# Design review: a nanobody against a bacterial response regulator

The starting design is a 126-residue nanobody that meets its target, a bacterial response regulator or one domain of it, through all three CDR loops.

Target sequence: MILAIVDDMIFRGKVEEAAKQMGTPLTIAADAEAALRPGQGWSRVLIDLNLSGGDVVAMIRRLREAHPDVPVVGYCSHVQQNLKTQALEAGCTTVLPRSAFVQQLPELLSVETPPNIPE

Starting nanobody: QVQLVESGGGLVQPGGSLRLSCAASGSIFGVYARGWYRQAPGKQRELVAHIASYGRANYADSVKGRFTISRDNAKNTVYLQMNSLKPEDTAVYYCNELEYILGPGGRLVLRPNDSWGQGTQVTVSS

A model of the two together, with the target as the first chain:
Amino acid sequence: MILAIVDDMIFRGKVEEAAKQMGTPLTIAADAEAALRPGQGWSRVLIDLNLSGGDVVAMIRRLREAHPDVPVVGYCSHVQQNLKTQALEAGCTTVLPRSAFVQQLPELLSVETPPNIPE
Amino acid sequence: QVQLVESGGGLVQPGGSLRLSCAASGSIFGVYARGWYRQAPGKQRELVAHIASYGRANYADSVKGRFTISRDNAKNTVYLQMNSLKPEDTAVYYCNELEYILGPGGRLVLRPNDSWGQGTQVTVSS
Repeated sequence: MILAIVDDMIFRGKVEEAAKQMGTPLTIAADAEAALRPGQGWSRVLIDLNLSGGDVVAMIRRLREAHPDVPVVGYCSHVQQNLKTQALEAGCTTVLPRSAFVQQLPELLSVETPPNIPE
Repeated sequence: QVQLVESGGGLVQPGGSLRLSCAASGSIFGVYARGWYRQAPGKQRELVAHIASYGRANYADSVKGRFTISRDNAKNTVYLQMNSLKPEDTAVYYCNELEYILGPGGRLVLRPNDSWGQGTQVTVSS
């Protein structure tokens, strides 16, 4: 199950439509509460680093504490280098620019990725 | 911007130990994963261990239980403690900065920086 943490209505719509077109099971939330509930298993978490409803860096730390091995993919504007740095330090696996996130939604939603596989 | 310098290699007997160090210079530490690669003569460079910015370590099967990677963010330094060394561990060891990127089929893959240091030679011989 993929979790998308996004509250912007335009980007939420893009993620929902991509998941629908691909038949990918998707849970959408406006914050990390769904990821922190006991018994939840996520194959990947997608998170908008510009969430309006709280401290996204703190959310990422809590996510990583609850799910040590789950891939966490954040996205933000390419000019937000300080936010990207903070998210990576907090536990994001990687951070994409918004344009790359949109362009790569089919890839992001297309496969279950085992956590921490070295290449 | 970031410069990485490997040290701590040497000649040891089988069963011996070495501790490699990777000192970073420049402005940035703690953002990217750090990893140790090795390259034996005539072989491809392979990732043997890496450590995430948040501290989780991962190892190649060939070194699990014998090697330990650690990081000291205050010193901008990553270490590789190598115990129970075997002749097949003989190689030049390189450290590098690692970034997860989105690869084909939605896999997250680790990409090393294109620039490599000189490395440090480890030789395990009787």

Numbering runs sequentially along each chain, not by an antibody scheme. All structures and changes in binding described here are computed, not measured.

In CDR1, V31 rests on the target's helical T85 and L88. In CDR2, S53 hydrogen-bonds to the backbone of target L88, Y54 lies against target R64 and G91, and R56 forms a salt bridge with target D69.

CDR3 covers the most ground. Y100 packs on target T93 and makes a backbone hydrogen bond to target T94, while L102 leans on the target helix bearing Q104, E107 and L108. The backbones of G105 and G106 bond to target E107, and G106 also to target R44. R107 pairs with target E119, and the binder's own L108 covers target P71, V73 and T93.

Each variant is built on the current lead and compared with it.

## G30R/V31I/L108D

The sequence containing G30R/V31I/L108D is predicted to bind much more loosely. No reliable pose emerges. A plausible cause is the charged aspartate replacing a leucine on the largely nonpolar patch of target P71, V73 and T93, but the two enlarged CDR1 residues could also interfere.

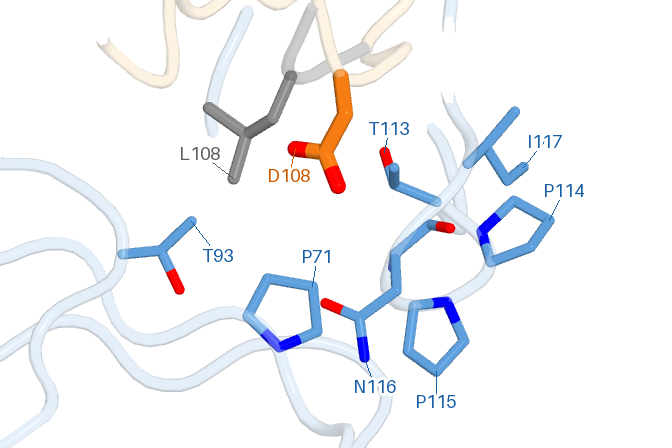
L108D, overlaid on the earlier pose near target P71 and T93, with the old side chain gray, the new one orange and target residues blue. In every panel, a dashed line is a polar contact in that particular model; the description keeps to bonds found in a majority of the models.

## G105E/V109F

The G105E/V109F variant's modelled grip is far looser than before, and its placement is uncertain. Binder G105 bonds through its backbone to target E107, so a glutamate here may bring like charges together. Binder V109 only grazes target E119, and the phenylalanine's share of the loss is unknown.

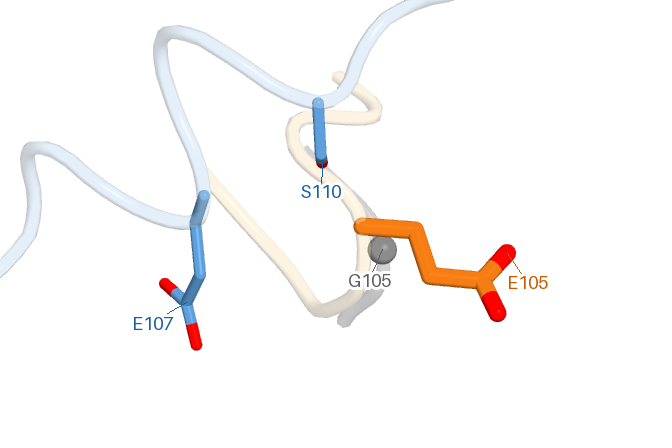
G105E beside target E107 and S110.

## S53F/L108F/V109R

The S53F/L108F/V109R variant should, by prediction, bind more tightly, and it becomes the current lead. Binder F53 trades the serine's hydrogen bond for packing on target E89. F108 keeps target P71 and T93, loses V73 and reaches T94 and P118, while R109 merely brushes P118.

Elsewhere, binder V31 shifts from target T85 to E89, R56 adds packing on target D69, and G105 bonds to target S110. Broader aromatic coverage may explain the gain, though no single mutation can be credited.

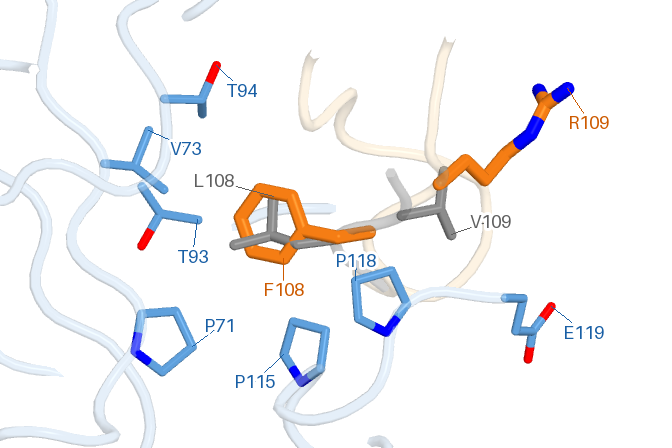
L108F and V109R near target P71, T93, T94 and P118.

## F53G/E99S/R109V

Computed binding strength for F53G/E99S/R109V seems far lower than for the current lead, with no dependable pose. Glycine removes the ring lying on target E89 and may loosen CDR2. Binder E99 has no steady contact and R109 very little, although either could support the shape of CDR3.

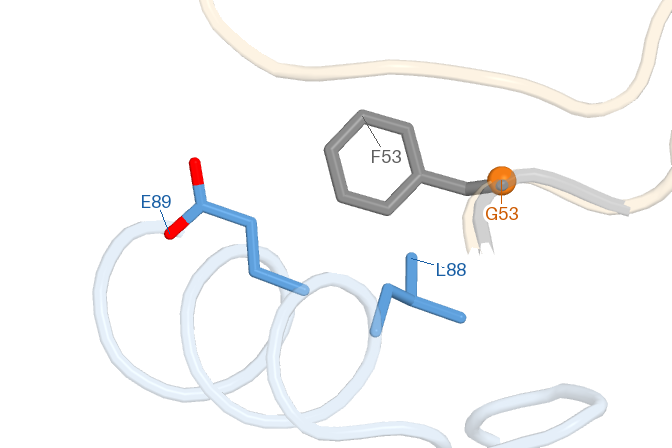
F53G, overlaid on the earlier pose near target L88 and E89.

## G106E

Put simply, G106E is predicted to make this binder stick far less tightly. Binder G106 hydrogen-bonds through its backbone to target R44. A glutamate might seem a natural partner for that arginine, yet the variant finds no convincing pose. The site probably needs glycine's small size or backbone freedom.

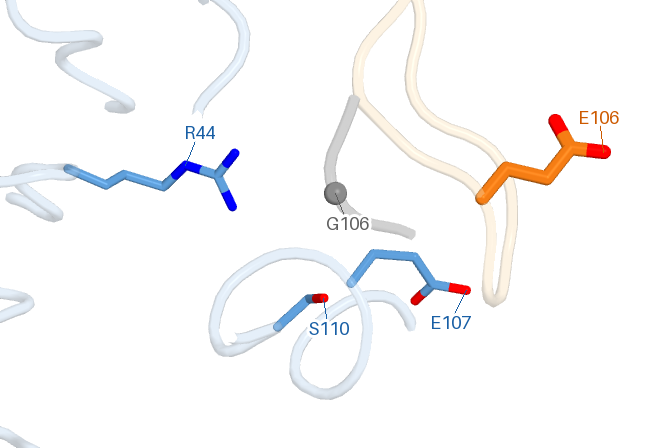
G106E, overlaid on the earlier pose near target R44, E107 and S110.

## E99Y/R107K/R109F

Once E99Y/R107K/R109F is made, the binder is expected to grip much more loosely than the current lead. Its pose is unresolved. In the lead, binder R107 only skims target E112, T113 and P115, and the other two positions contribute little directly, so the contacts do not explain the loss.

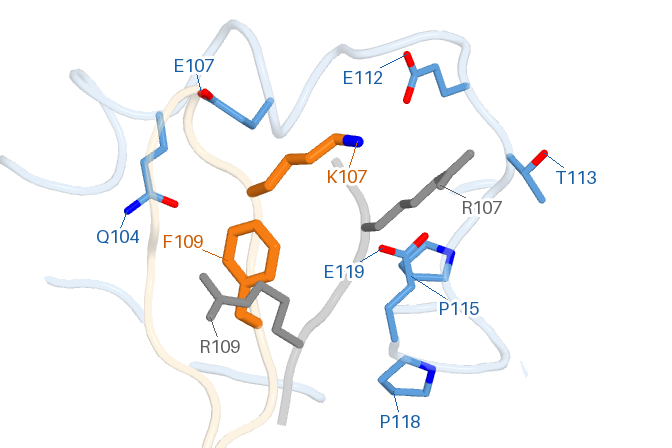
R107K and R109F, overlaid on the earlier pose near target E112, T113, P115 and P118.

## R107P

The sequence containing R107P is predicted to bind far more loosely, again without a trustworthy pose. The arginine's light contacts with the target's C-terminal tail seem too small to account for this. Proline removes a positive charge and a backbone hydrogen-bond donor, and its rigid ring may distort CDR3.

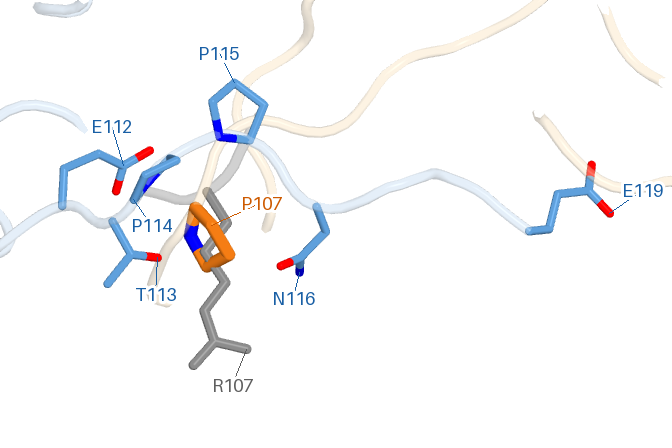
R107P near the target stretch from E112 to N116, and E119.

## Y100V

The Y100V variant's computed grip is much looser than before, and no clear pose forms. Binder Y100 packs on target T93 and P118 while its backbone bonds to target T94. Valine could in principle keep that bond, so the missing ring is the likelier cause.

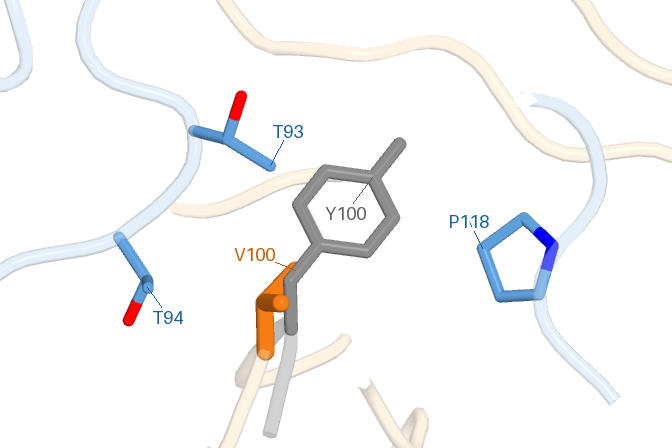
Y100V, overlaid on the earlier pose near target T93, T94 and P118.

## L102F/G103D/F108R

The L102F/G103D/F108R variant should bind far less tightly than the current lead, according to the prediction. It has no reliable placement. Phenylalanine may crowd the target helix at Q104, E107 and L108, aspartate adds negative charge near target E107, and arginine puts a charge on the patch around target P71. Any of these could be responsible.

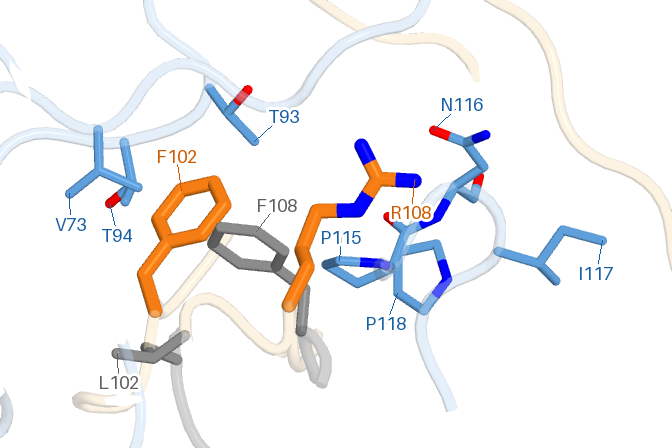
F108R and L102F, overlaid on the earlier pose, with target V73, T93, T94 and P118.

## Y54D/N58S

Predicted binding strength for Y54D/N58S seems lower than for the current lead. Binder D54 only grazes target R64 and G91, where tyrosine packs, and forms no salt bridge with the arginine. S58 loses the asparagine's hydrogen bond to the backbone of target N116.

Binder R56 also loses its packing on target D69 and sits near the like-charged target R64, while G105 loses its bond to target S110. F108 regains target V73, apparently too little to compensate.

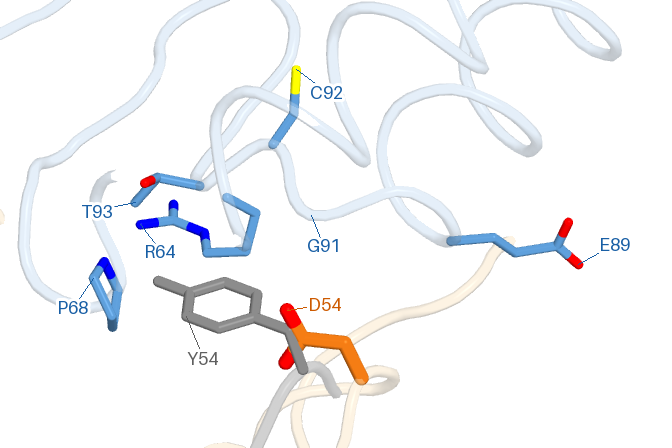
Y54D near target R64, E89, G91 and T93.

## R56V/Y100D

Put simply, R56V/Y100D makes this binder stick much less tightly in the model, leaving no credible pose. Valine cannot keep the salt bridge to target D69, and aspartate lacks the ring that covers target T93 and P118. Since Y100V is damaging alone, losing the tyrosine may be enough, and the value of binder R56 remains unsettled.

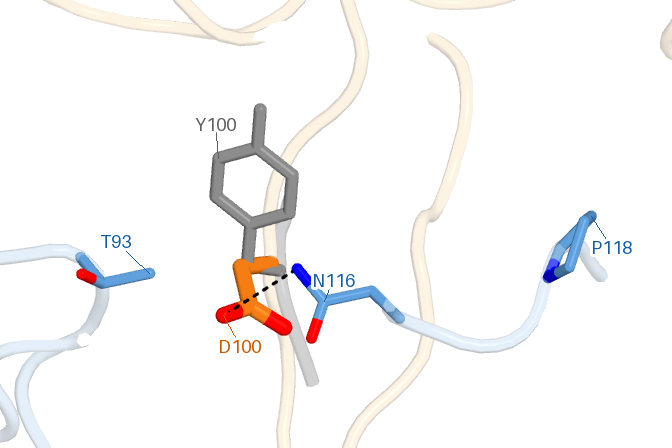
Y100D near target T93, N116 and P118.

## G105M/R109Y

Once G105M/R109Y is made, the binder is predicted to grip far more loosely than the current lead. Binder M105 keeps the backbone bond to target S110 and adds packing on E112, while Y109 brushes target P118 as arginine does. Binder R56 loses its packing on target D69, but that hardly explains so large a drop.

Both replacements of binder G105 come with an aromatic residue at binder position 109, so their effects cannot be separated.

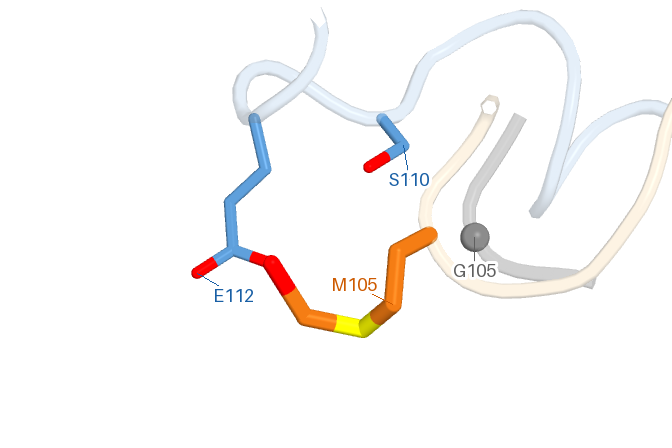
G105M beside target S110 and E112.

## Y54G/G106R/R109N

The sequence containing Y54G/G106R/R109N is expected to bind much more loosely, with no settled pose. It removes the ring lying on target R64 and G91 and places a long, positive side chain where the binder's backbone meets target R44. The result fits a need for glycine at binder position 106, without isolating it.

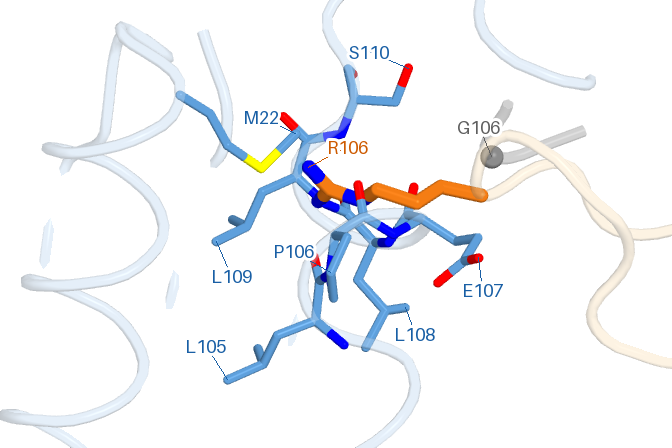
G106R, overlaid on the earlier pose near the target stretch from L105 to S110.

## L102I

The L102I variant's predicted grip is far tighter than before, and it becomes the current lead. Binder I102 still packs on target Q104 and L108, gives up E107, and gains a backbone hydrogen bond to Q104.

Further away, binder V31 regains target T85, Y54 hydrogen-bonds to target T93, and E99 forms a salt bridge with target K84, while F108 loses target T94. Isoleucine branches closer to the backbone than leucine does, which may hold CDR3 in a shape that seats the whole binder better.

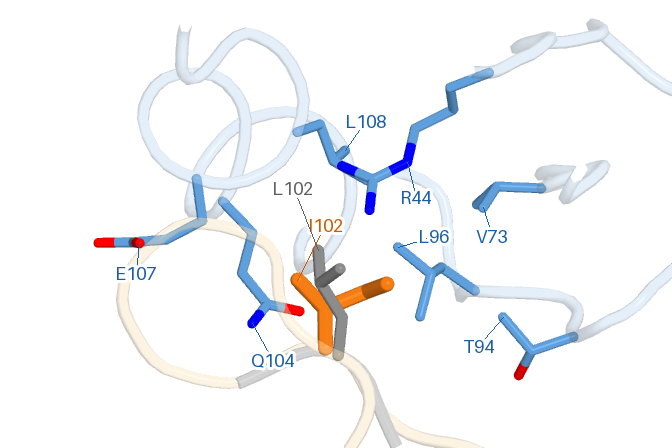
L102I near target L96, Q104, E107 and L108.

## Y59L/L98G

The Y59L/L98G variant should bind more tightly than the current lead in the model, and it takes over as lead. Neither position, in CDR2 and CDR3 respectively, touches the target steadily before or after. Binder I102 shifts its packing from target Q104 to E107. The contacts do not explain the gain, which may come from an indirect adjustment of the loops.

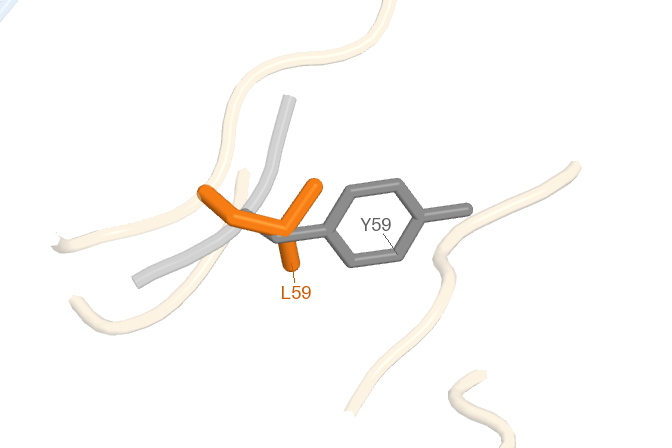
Y59L, with no target residue close enough to be drawn.

## F108L

Computed binding strength for F108L seems about level with the current lead, which stays in place. The restored leucine packs only on target P71, whereas phenylalanine also covers V73, T93 and P118. In this background the extra coverage apparently adds little, so more contact need not mean better predicted binding.

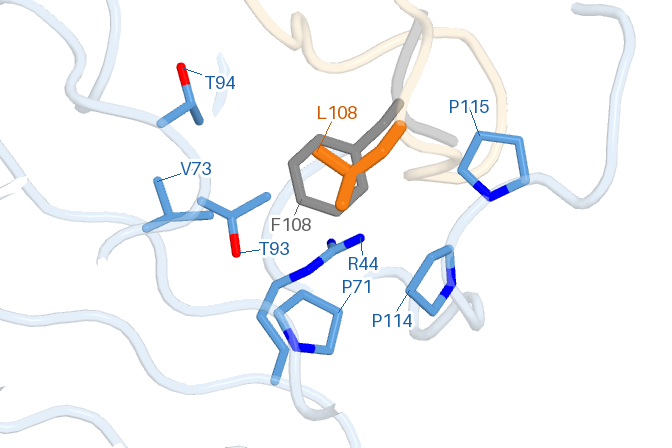
F108L near target P71, V73 and T93.

## The resulting design

The best design carries S53F/Y59L/L98G/L102I/L108F/V109R. It is predicted to bind far more tightly than the start, with a confidently modelled interface.

Final nanobody: QVQLVESGGGLVQPGGSLRLSCAASGSIFGVYARGWYRQAPGKQRELVAHIAFYGRANLADSVKGRFTISRDNAKNTVYLQMNSLKPEDTAVYYCNEGEYIIGPGGRFRLRPNDSWGQGTQVTVSS

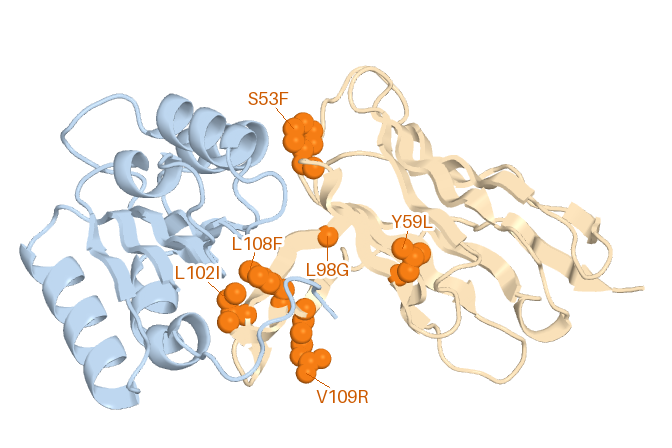
The whole final complex, with the target pale blue, the binder pale orange and side chains that differ from the start as orange spheres.

## What this target wants from a binder

The predictions favor a well-shaped CDR3, with the clearest evidence coming from single mutations. Binder position 100 suits tyrosine over target T93 and P118, position 102 prefers isoleucine to leucine against the Q104–L108 target helix, and position 106 suits glycine beside target R44. Position 108 accepts either leucine or phenylalanine on target P71.

The preferred design also keeps V31 on target T85, L88 and E89, F53 on target E89, and Y54 across target R64 and G91 to T93. Salt bridges join binder R56, E99 and R107 to target D69, K84 and E119, respectively. The individual worth of these contacts is less certain.

The predictions argue against valine at binder position 100, glutamate at 106 and proline at 107. More tentatively, because these mutations come in combinations, they disfavor charge at 108, shrinking Y54, replacing G105 and placing an aromatic residue at 109.